# Mutating a nanobody against a GH16 protein

The target is a GH16 domain-containing protein from Verrucomicrobiota: MKALPLFSLLAALTLGAAPNTGLKPIWEDNFDAKDYDLKKNWSVGGSARVVDGKLQLETTPKDKPGFWNGSSANTSRSFSHGQGYFEASIRAVQSKNRGWTIFGIRNAKMEIVPSASLSFVFTGADRIEPSLHLVEETGAQRLVPKERVIAMDGGKSYKKFLTYGLQWTATSYIWYVEGRQVHKLSRPIPKEPMYIEFYQNLPEGGLLKDFMNPKLGPEPMQIDWVKVFKIP

The starting nanobody, numbered sequentially rather than by an antibody scheme: QVQLVESGGGLVQPGGSLRLSCAASGFTFSNHIMNWYRQVPGQGLEWVTSIYRLGATRYADSVKGRFTVSRDNPKSTVSLQMNSLKPEDTGVYYCMAKKDIFDLDEHWGQGTQVTVSS

Predicted structure:
Amino acid sequence: MKALPLFSLLAALTLGAAPNTGLKPIWEDNFDAKDYDLKKNWSVGGSARVVDGKLQLETTPKDKPGFWNGSSANTSRSFSHGQGYFEASIRAVQSKNRGWTIFGIRNAKMEIVPSASLSFVFTGADRIEPSLHLVEETGAQRLVPKERVIAMDGGKSYKKFLTYGLQWTATSYIWYVEGRQVHKLSRPIPKEPMYIEFYQNLPEGGLLKDFMNPKLGPEPMQIDWVKVFKIP
Amino acid sequence: QVQLVESGGGLVQPGGSLRLSCAASGFTFSNHIMNWYRQVPGQGLEWVTSIYRLGATRYADSVKGRFTVSRDNPKSTVSLQMNSLKPEDTGVYYCMAKKDIFDLDEHWGQGTQVTVSS
């Protein structure tokens, strides 16, 4: 039985690691400033706000039953970046009845071919979906891994903050959880930079078959910080 | 003033067909993703289909192969051809327009009732 070479074992241990080890972010927001003004750097929709140094998003019901107000915060007016690594510290929702809650990056113009939106979709109860929404010559598609659910034991995704990473390169879209690659797709790569989006609203491709249960009380998605890295 | 008006709903037997139409005004129709949602009584909204600005389409698994969405940008209309209808297709069908898949600025129609019953 032959032992593997050390460099082969080291390469296997480093495969799938997030690319930002030892790098400083080129852009960040930690939401911590005294008298923080979210609208200075973020385009804000619905109930998005900063509370105790965390960005919070939640849906609220409309008067018409089964309809909901969404919420969003994005950097479309203030910051975008080309290929690189985007990372956020997120405490997801526990309840399945909060719609889609999303950390994503995306092109400003989703009419240009190709255009992309890379995201994590949080559907509650430790369920996390890597997602790509791609506009290409054959049409718009939402691409998820065949076994896309990242199951966390003991409520890790909603009891504490975890680190989620989104990377795009000249050839690939790559998703990371807690510094480890969880999905990769090789699909057409846009030329236009991407901005950061946090979003919560009705699902596309899924279904809110239950109304938000008012007995559950408020349950926002929370973001502790977001950082962007240039990757050599 | 933004307005979306659905039409073409009605009562149909299982296995039958209906064609829904949505007429839009008050915004640049060709810049919008057009969507159909439905609401079953006692439940929330269910996404049915989307048609993108360049004509690309997506369908819910429950309707794929039976429903066809199309758009006519010069007439500012989107249509939904529904074939092989089933009782579970019963509901109020809403047309919705938005510029982007994650845009909160959604324009909704009033809905049109579709009832599939023997």

Every structure and outcome here is a computed prediction, with no measured affinity behind it.

## Step 1: glutamine in place of Asp100

The binder's Asp100, in CDR3, forms a salt bridge with target Arg106. Does its charge matter?

Predicted binding is essentially unchanged. Gln100 hydrogen-bonds to the backbone of target Ala108 and packs against Met110, perhaps offsetting the lost bridge. The starting design remains the running best.

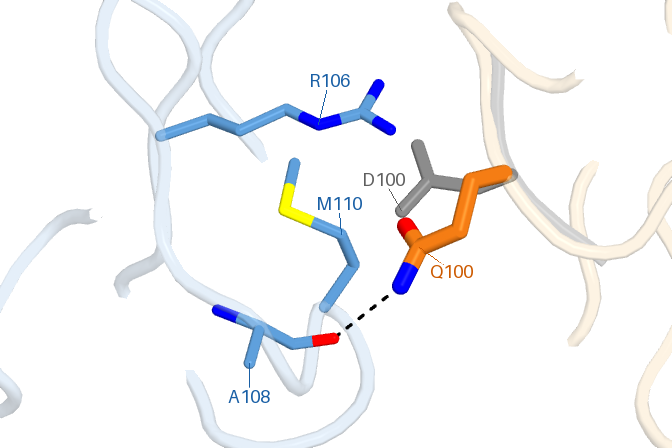
Position 100, with the old aspartate gray, the new glutamine orange and target Arg106, Ala108 and Met110 blue. Dashes in these pictures mark polar contacts in a single prediction; a bond that most other predictions lack is treated as absent in the text.

## Step 2: threonine in place of Tyr52, glutamate in place of Ile101

Binder Tyr52 (CDR2) and Ile101 (CDR3) both rest against target His133; the tyrosine also contacts Ala140 and hydrogen-bonds to Glu204. Can more polar replacements serve?

The calculation strongly disfavors them and finds no reliable pose. Either mutation could remove useful packing around His133.

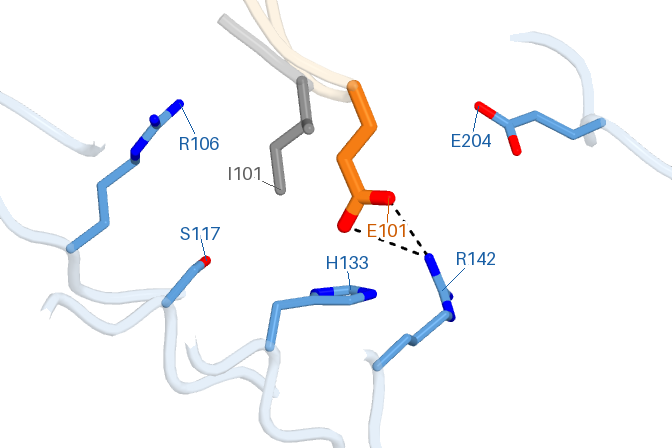
Glutamate in place of Ile101, with target Arg106 and His133.

## Step 3: tyrosine in place of Phe102, methionine in place of Leu104

In CDR3, Phe102 packs against target Ile102, Arg106 and Tyr199, while Leu104 nestles among target Gly45, Gly70, Ser71, Ser72, Tyr199 and Asn201. How do similar side chains fare?

This variant is a poorer predicted binder, with uncertain placement. The added hydroxyl or the longer, unbranched methionine may fit less well.

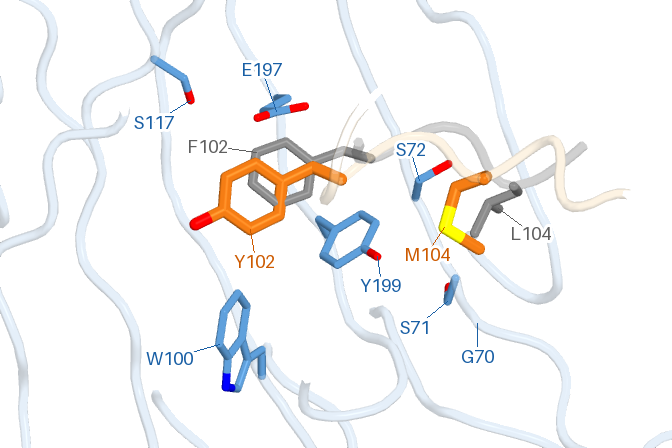
Tyr102 and Met104, with target Ser71, Ser72, Glu197 and Tyr199.

## Step 4: tyrosine in place of Leu54, glycine in place of Lys98

Binder Leu54 (CDR2) has no consistent target contact, and Lys98 (CDR3) only grazes target Tyr199. Are they free to change?

The pair is predicted to diminish binding sharply, and no dependable pose emerges. The old contacts do not explain this, though glycine might loosen CDR3.

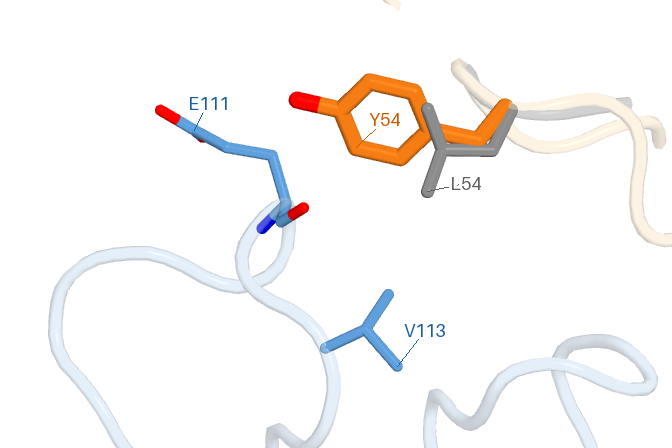
Tyrosine in place of Leu54, overlaid on the earlier pose with target Glu111 and Val113.

## Step 5: aspartate in place of Ala56, glutamine in place of Asp103

Binder Ala56 (CDR2) lies against target Gly139 and Ala140, and Asp103 (CDR3) brushes target Tyr199. What does relocating a negative charge do?

Expected affinity hardly moves, so neither mutation is kept. Asp56 forms a salt bridge with target Arg142, but binder Phe102 loses contact with target Arg106. Gains and losses elsewhere may cancel.

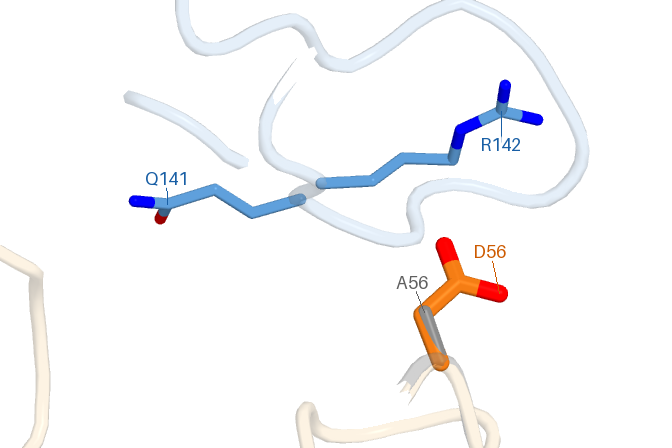
Aspartate in place of Ala56, with target Gln141 and Arg142 and the old binder overlaid on the new pose.

## Step 6: serine in place of Ile101, phenylalanine in place of Leu104

Binder Ile101 leans on target His133, and Leu104 occupies the glycine- and serine-lined pocket. What if one shrinks and the other grows?

The calculation heavily disfavors the combination, leaving its pose unresolved. Serine offers little packing surface, and a rigid ring may crowd the pocket.

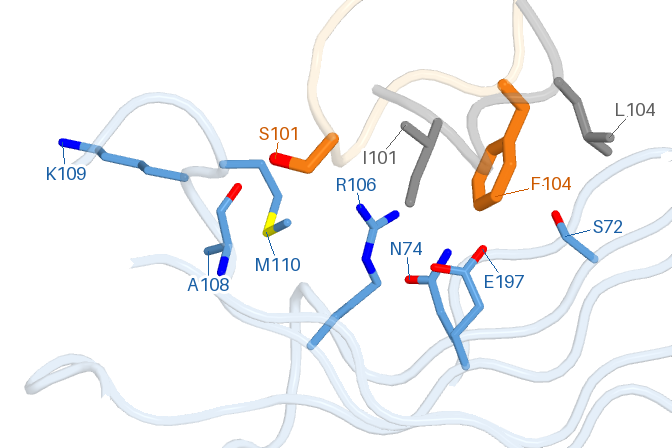
Ser101 and Phe104, overlaid on the earlier pose with target Ser72, Asn74 and Arg106.

## Step 7: glutamates in place of Phe102 and Asp103

Binder Phe102 contacts target Ile102, Arg106 and Tyr199; Asp103 just reaches Tyr199. Does a more acidic loop suit this site?

These mutations are predicted to destabilize the complex severely, with no trustworthy pose. Target Glu197 lies near binder position 102, so charge repulsion is plausible.

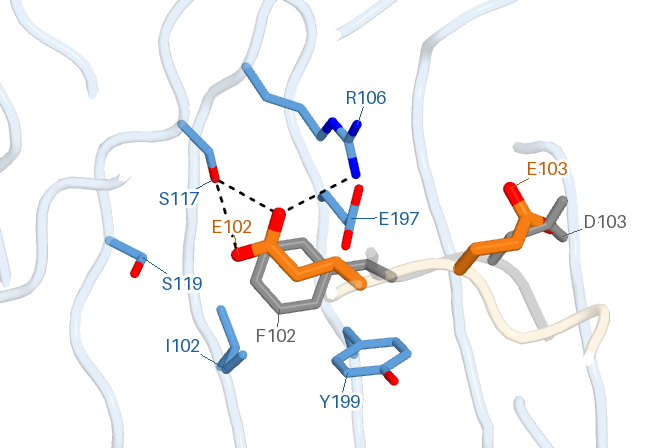
Glu102 and Glu103, with target Arg106, Glu197 and Tyr199.

## Step 8: tyrosine in place of Arg58, methionine in place of Leu104

Binder Arg58 (CDR2) packs against target Arg142 and forms a salt bridge with Glu204, while Leu104 fills its pocket. How does methionine fare with this partner mutation?

The pair is expected to reduce affinity greatly, and the pose is uncertain. Losing the bridge may compound a poor methionine fit, though neither is tested alone.

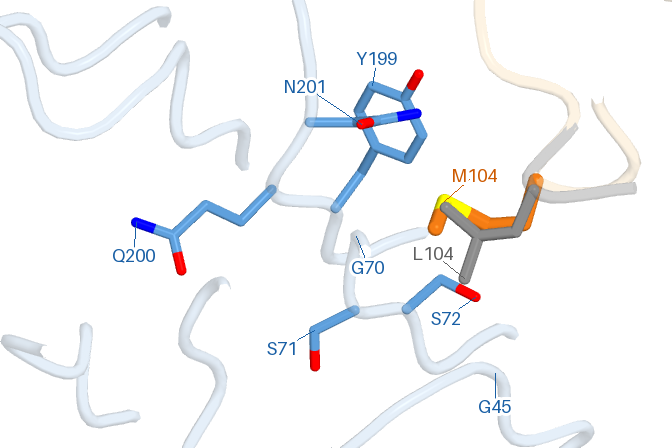
Methionine in place of Leu104, with target Gly45, Ser71, Ser72 and Tyr199.

## Step 9: arginine in place of Phe102

The binder's ring packs against target Ile102, Arg106 and Tyr199. Can a positive side chain take over?

Arginine is predicted to boost binding, and this design becomes the running best. Arg102 still packs against target Ile102 and Tyr199 and adds a salt bridge with Glu197. Its long aliphatic stem probably substitutes for the ring while its tip supplies a complementary charge.

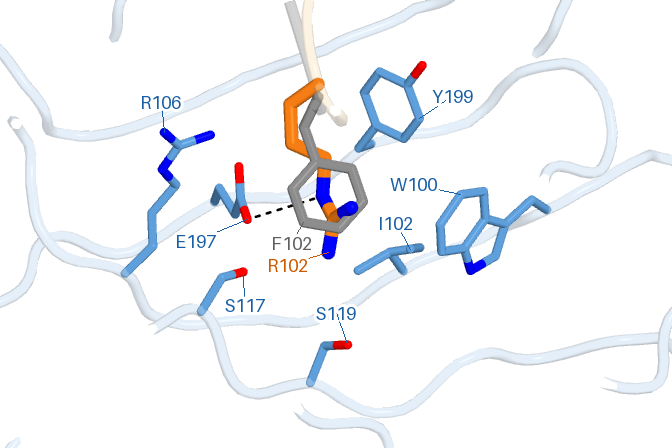
Arginine in place of Phe102, with target Ile102, Glu197 and Tyr199.

## Step 10: glutamine in place of Asp100, valine in place of Asp103

In the running best, Asp100 pairs with target Arg106, and Asp103 lightly touches target Tyr199 and Asn201. What happens without both acids?

The calculation favors this variant, which becomes the running best. Gln100 hydrogen-bonds to target Arg106, and the backbones of binder Ile101 and Val103 bond to Arg106 and Tyr199, respectively. Framework Glu46 also gains a salt bridge with target Lys209.

A less acidic loop may settle better near target Glu197. Glutamine alone made little difference in step 1, but Arg102 was absent then, so valine cannot take sole credit.

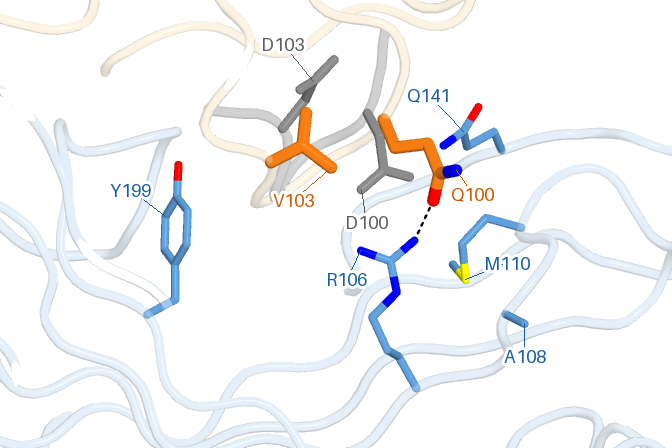
Gln100 and Val103, with target Arg106 and Tyr199.

## Step 11: lysine in place of Asn31

Binder Asn31, in CDR1, makes no lasting target contact. Does a positive charge here matter?

The variant is about as good a predicted binder, and the running best stands. Lys31 likewise finds no steady partner, which probably explains the indifference.

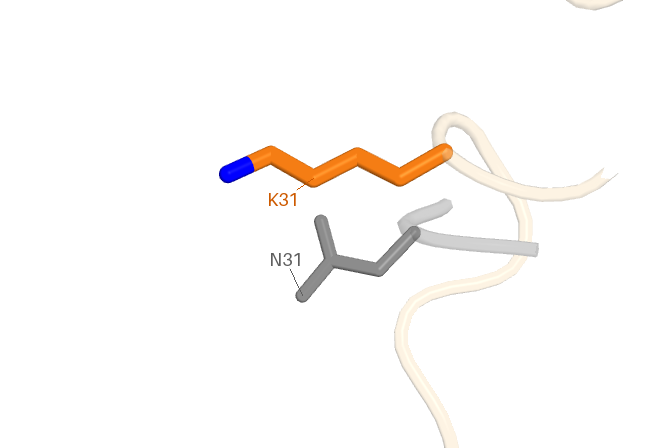
Lysine in place of Asn31, with no target residue near enough to draw.

## Step 12: tyrosine in place of Arg53, aspartate in place of Arg102

Binder Arg53 (CDR2) skims target Met110 and Glu111. Arg102 packs against target Ile102 and Tyr199, hydrogen-bonds to Ser117 and pairs with Glu197. Can both arginines be exchanged?

A steep loss of affinity is expected, with no convincing pose. Aspartate would shorten the reach and put a like charge near Glu197, echoing step 7, although Tyr53 may contribute.

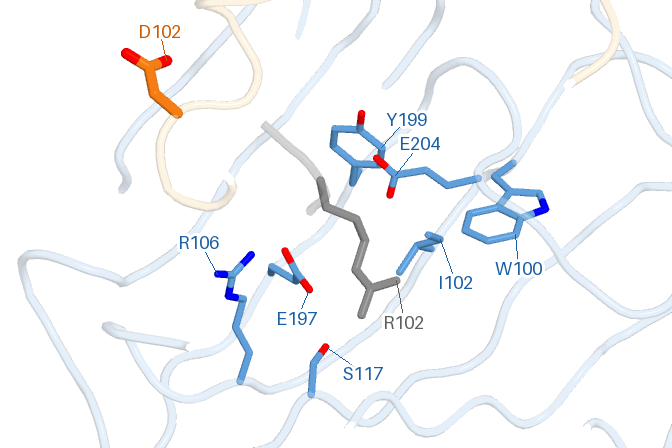
Aspartate in place of Arg102, overlaid on the earlier pose with target Ser117, Glu197 and Tyr199.

## Step 13: glutamines in place of Ala56 and Leu104

Binder Ala56 now grazes target Gln141, and Leu104 remains in its pocket. Do amides suit these spots?

They are predicted to destabilize the complex markedly, leaving no reliable placement. Since position 56 tolerated aspartate earlier, suspicion falls on burying a polar group where leucine fits.

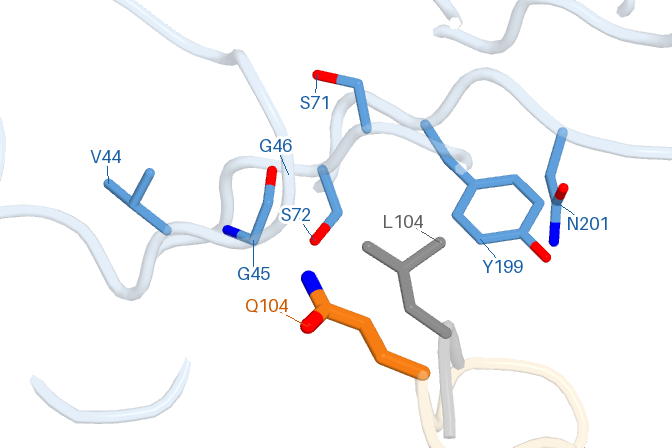
Glutamine in place of Leu104, overlaid on the earlier pose with target Gly45, Ser72 and Tyr199.

## Step 14: histidine in place of Arg58, tryptophan in place of Lys98

Binder Arg58 now packs against target Leu143, while Lys98 hydrogen-bonds to target Tyr199 and forms a salt bridge with Glu204. Can rings replace them?

The result is a far poorer predicted binder without a credible pose. Tryptophan cannot reproduce lysine's salt bridge, and histidine has less reach than arginine; either may matter.

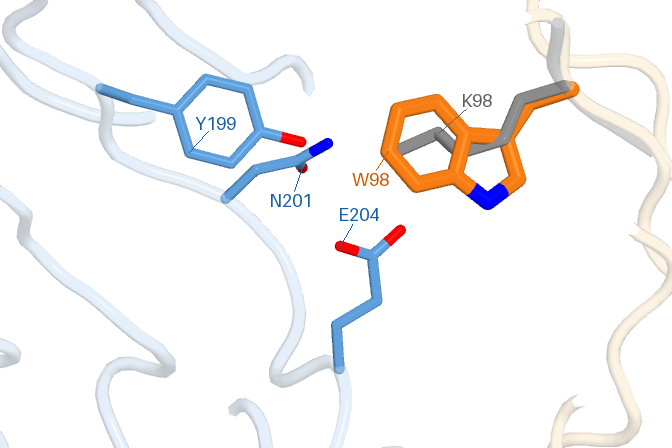
Tryptophan in place of Lys98, overlaid on the earlier pose with target Tyr199, Asn201 and Glu204.

## What this target wants

The overall best, from step 10, carries Gln100, Arg102 and Val103: QVQLVESGGGLVQPGGSLRLSCAASGFTFSNHIMNWYRQVPGQGLEWVTSIYRLGATRYADSVKGRFTVSRDNPKSTVSLQMNSLKPEDTGVYYCMAKKQIRVLDEHWGQGTQVTVSS

It is a much better predicted binder than the start, with a moderately confident modelled interface.

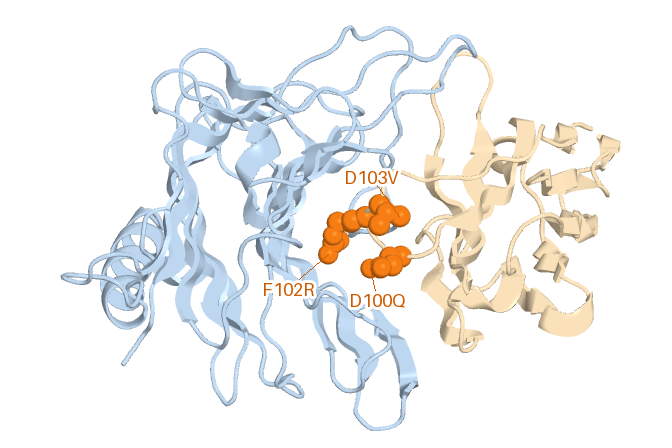
The final complex, target pale blue and binder pale orange, with mutated side chains as orange spheres.

The predictions favor an interface centered on CDR3. The clearest preference is a long, positive side chain at binder position 102, reaching target Glu197. Neutral residues at 100 and 103 are favored together, alongside hydrogen bonds to target Arg106 and Tyr199.

Paired mutations suggest, less directly, keeping compact, hydrophobic leucine at binder position 104, lysine at 98 for target Glu204, Tyr52 and Ile101 against target His133, and arginine at 58. The framework adds hydrophobic packing, with Leu45, Tyr94 and Trp108 against target Phe67.

The predictions argue against acids at binder position 102, bulkier or polar replacements at 104, and losing the positive charge at 98.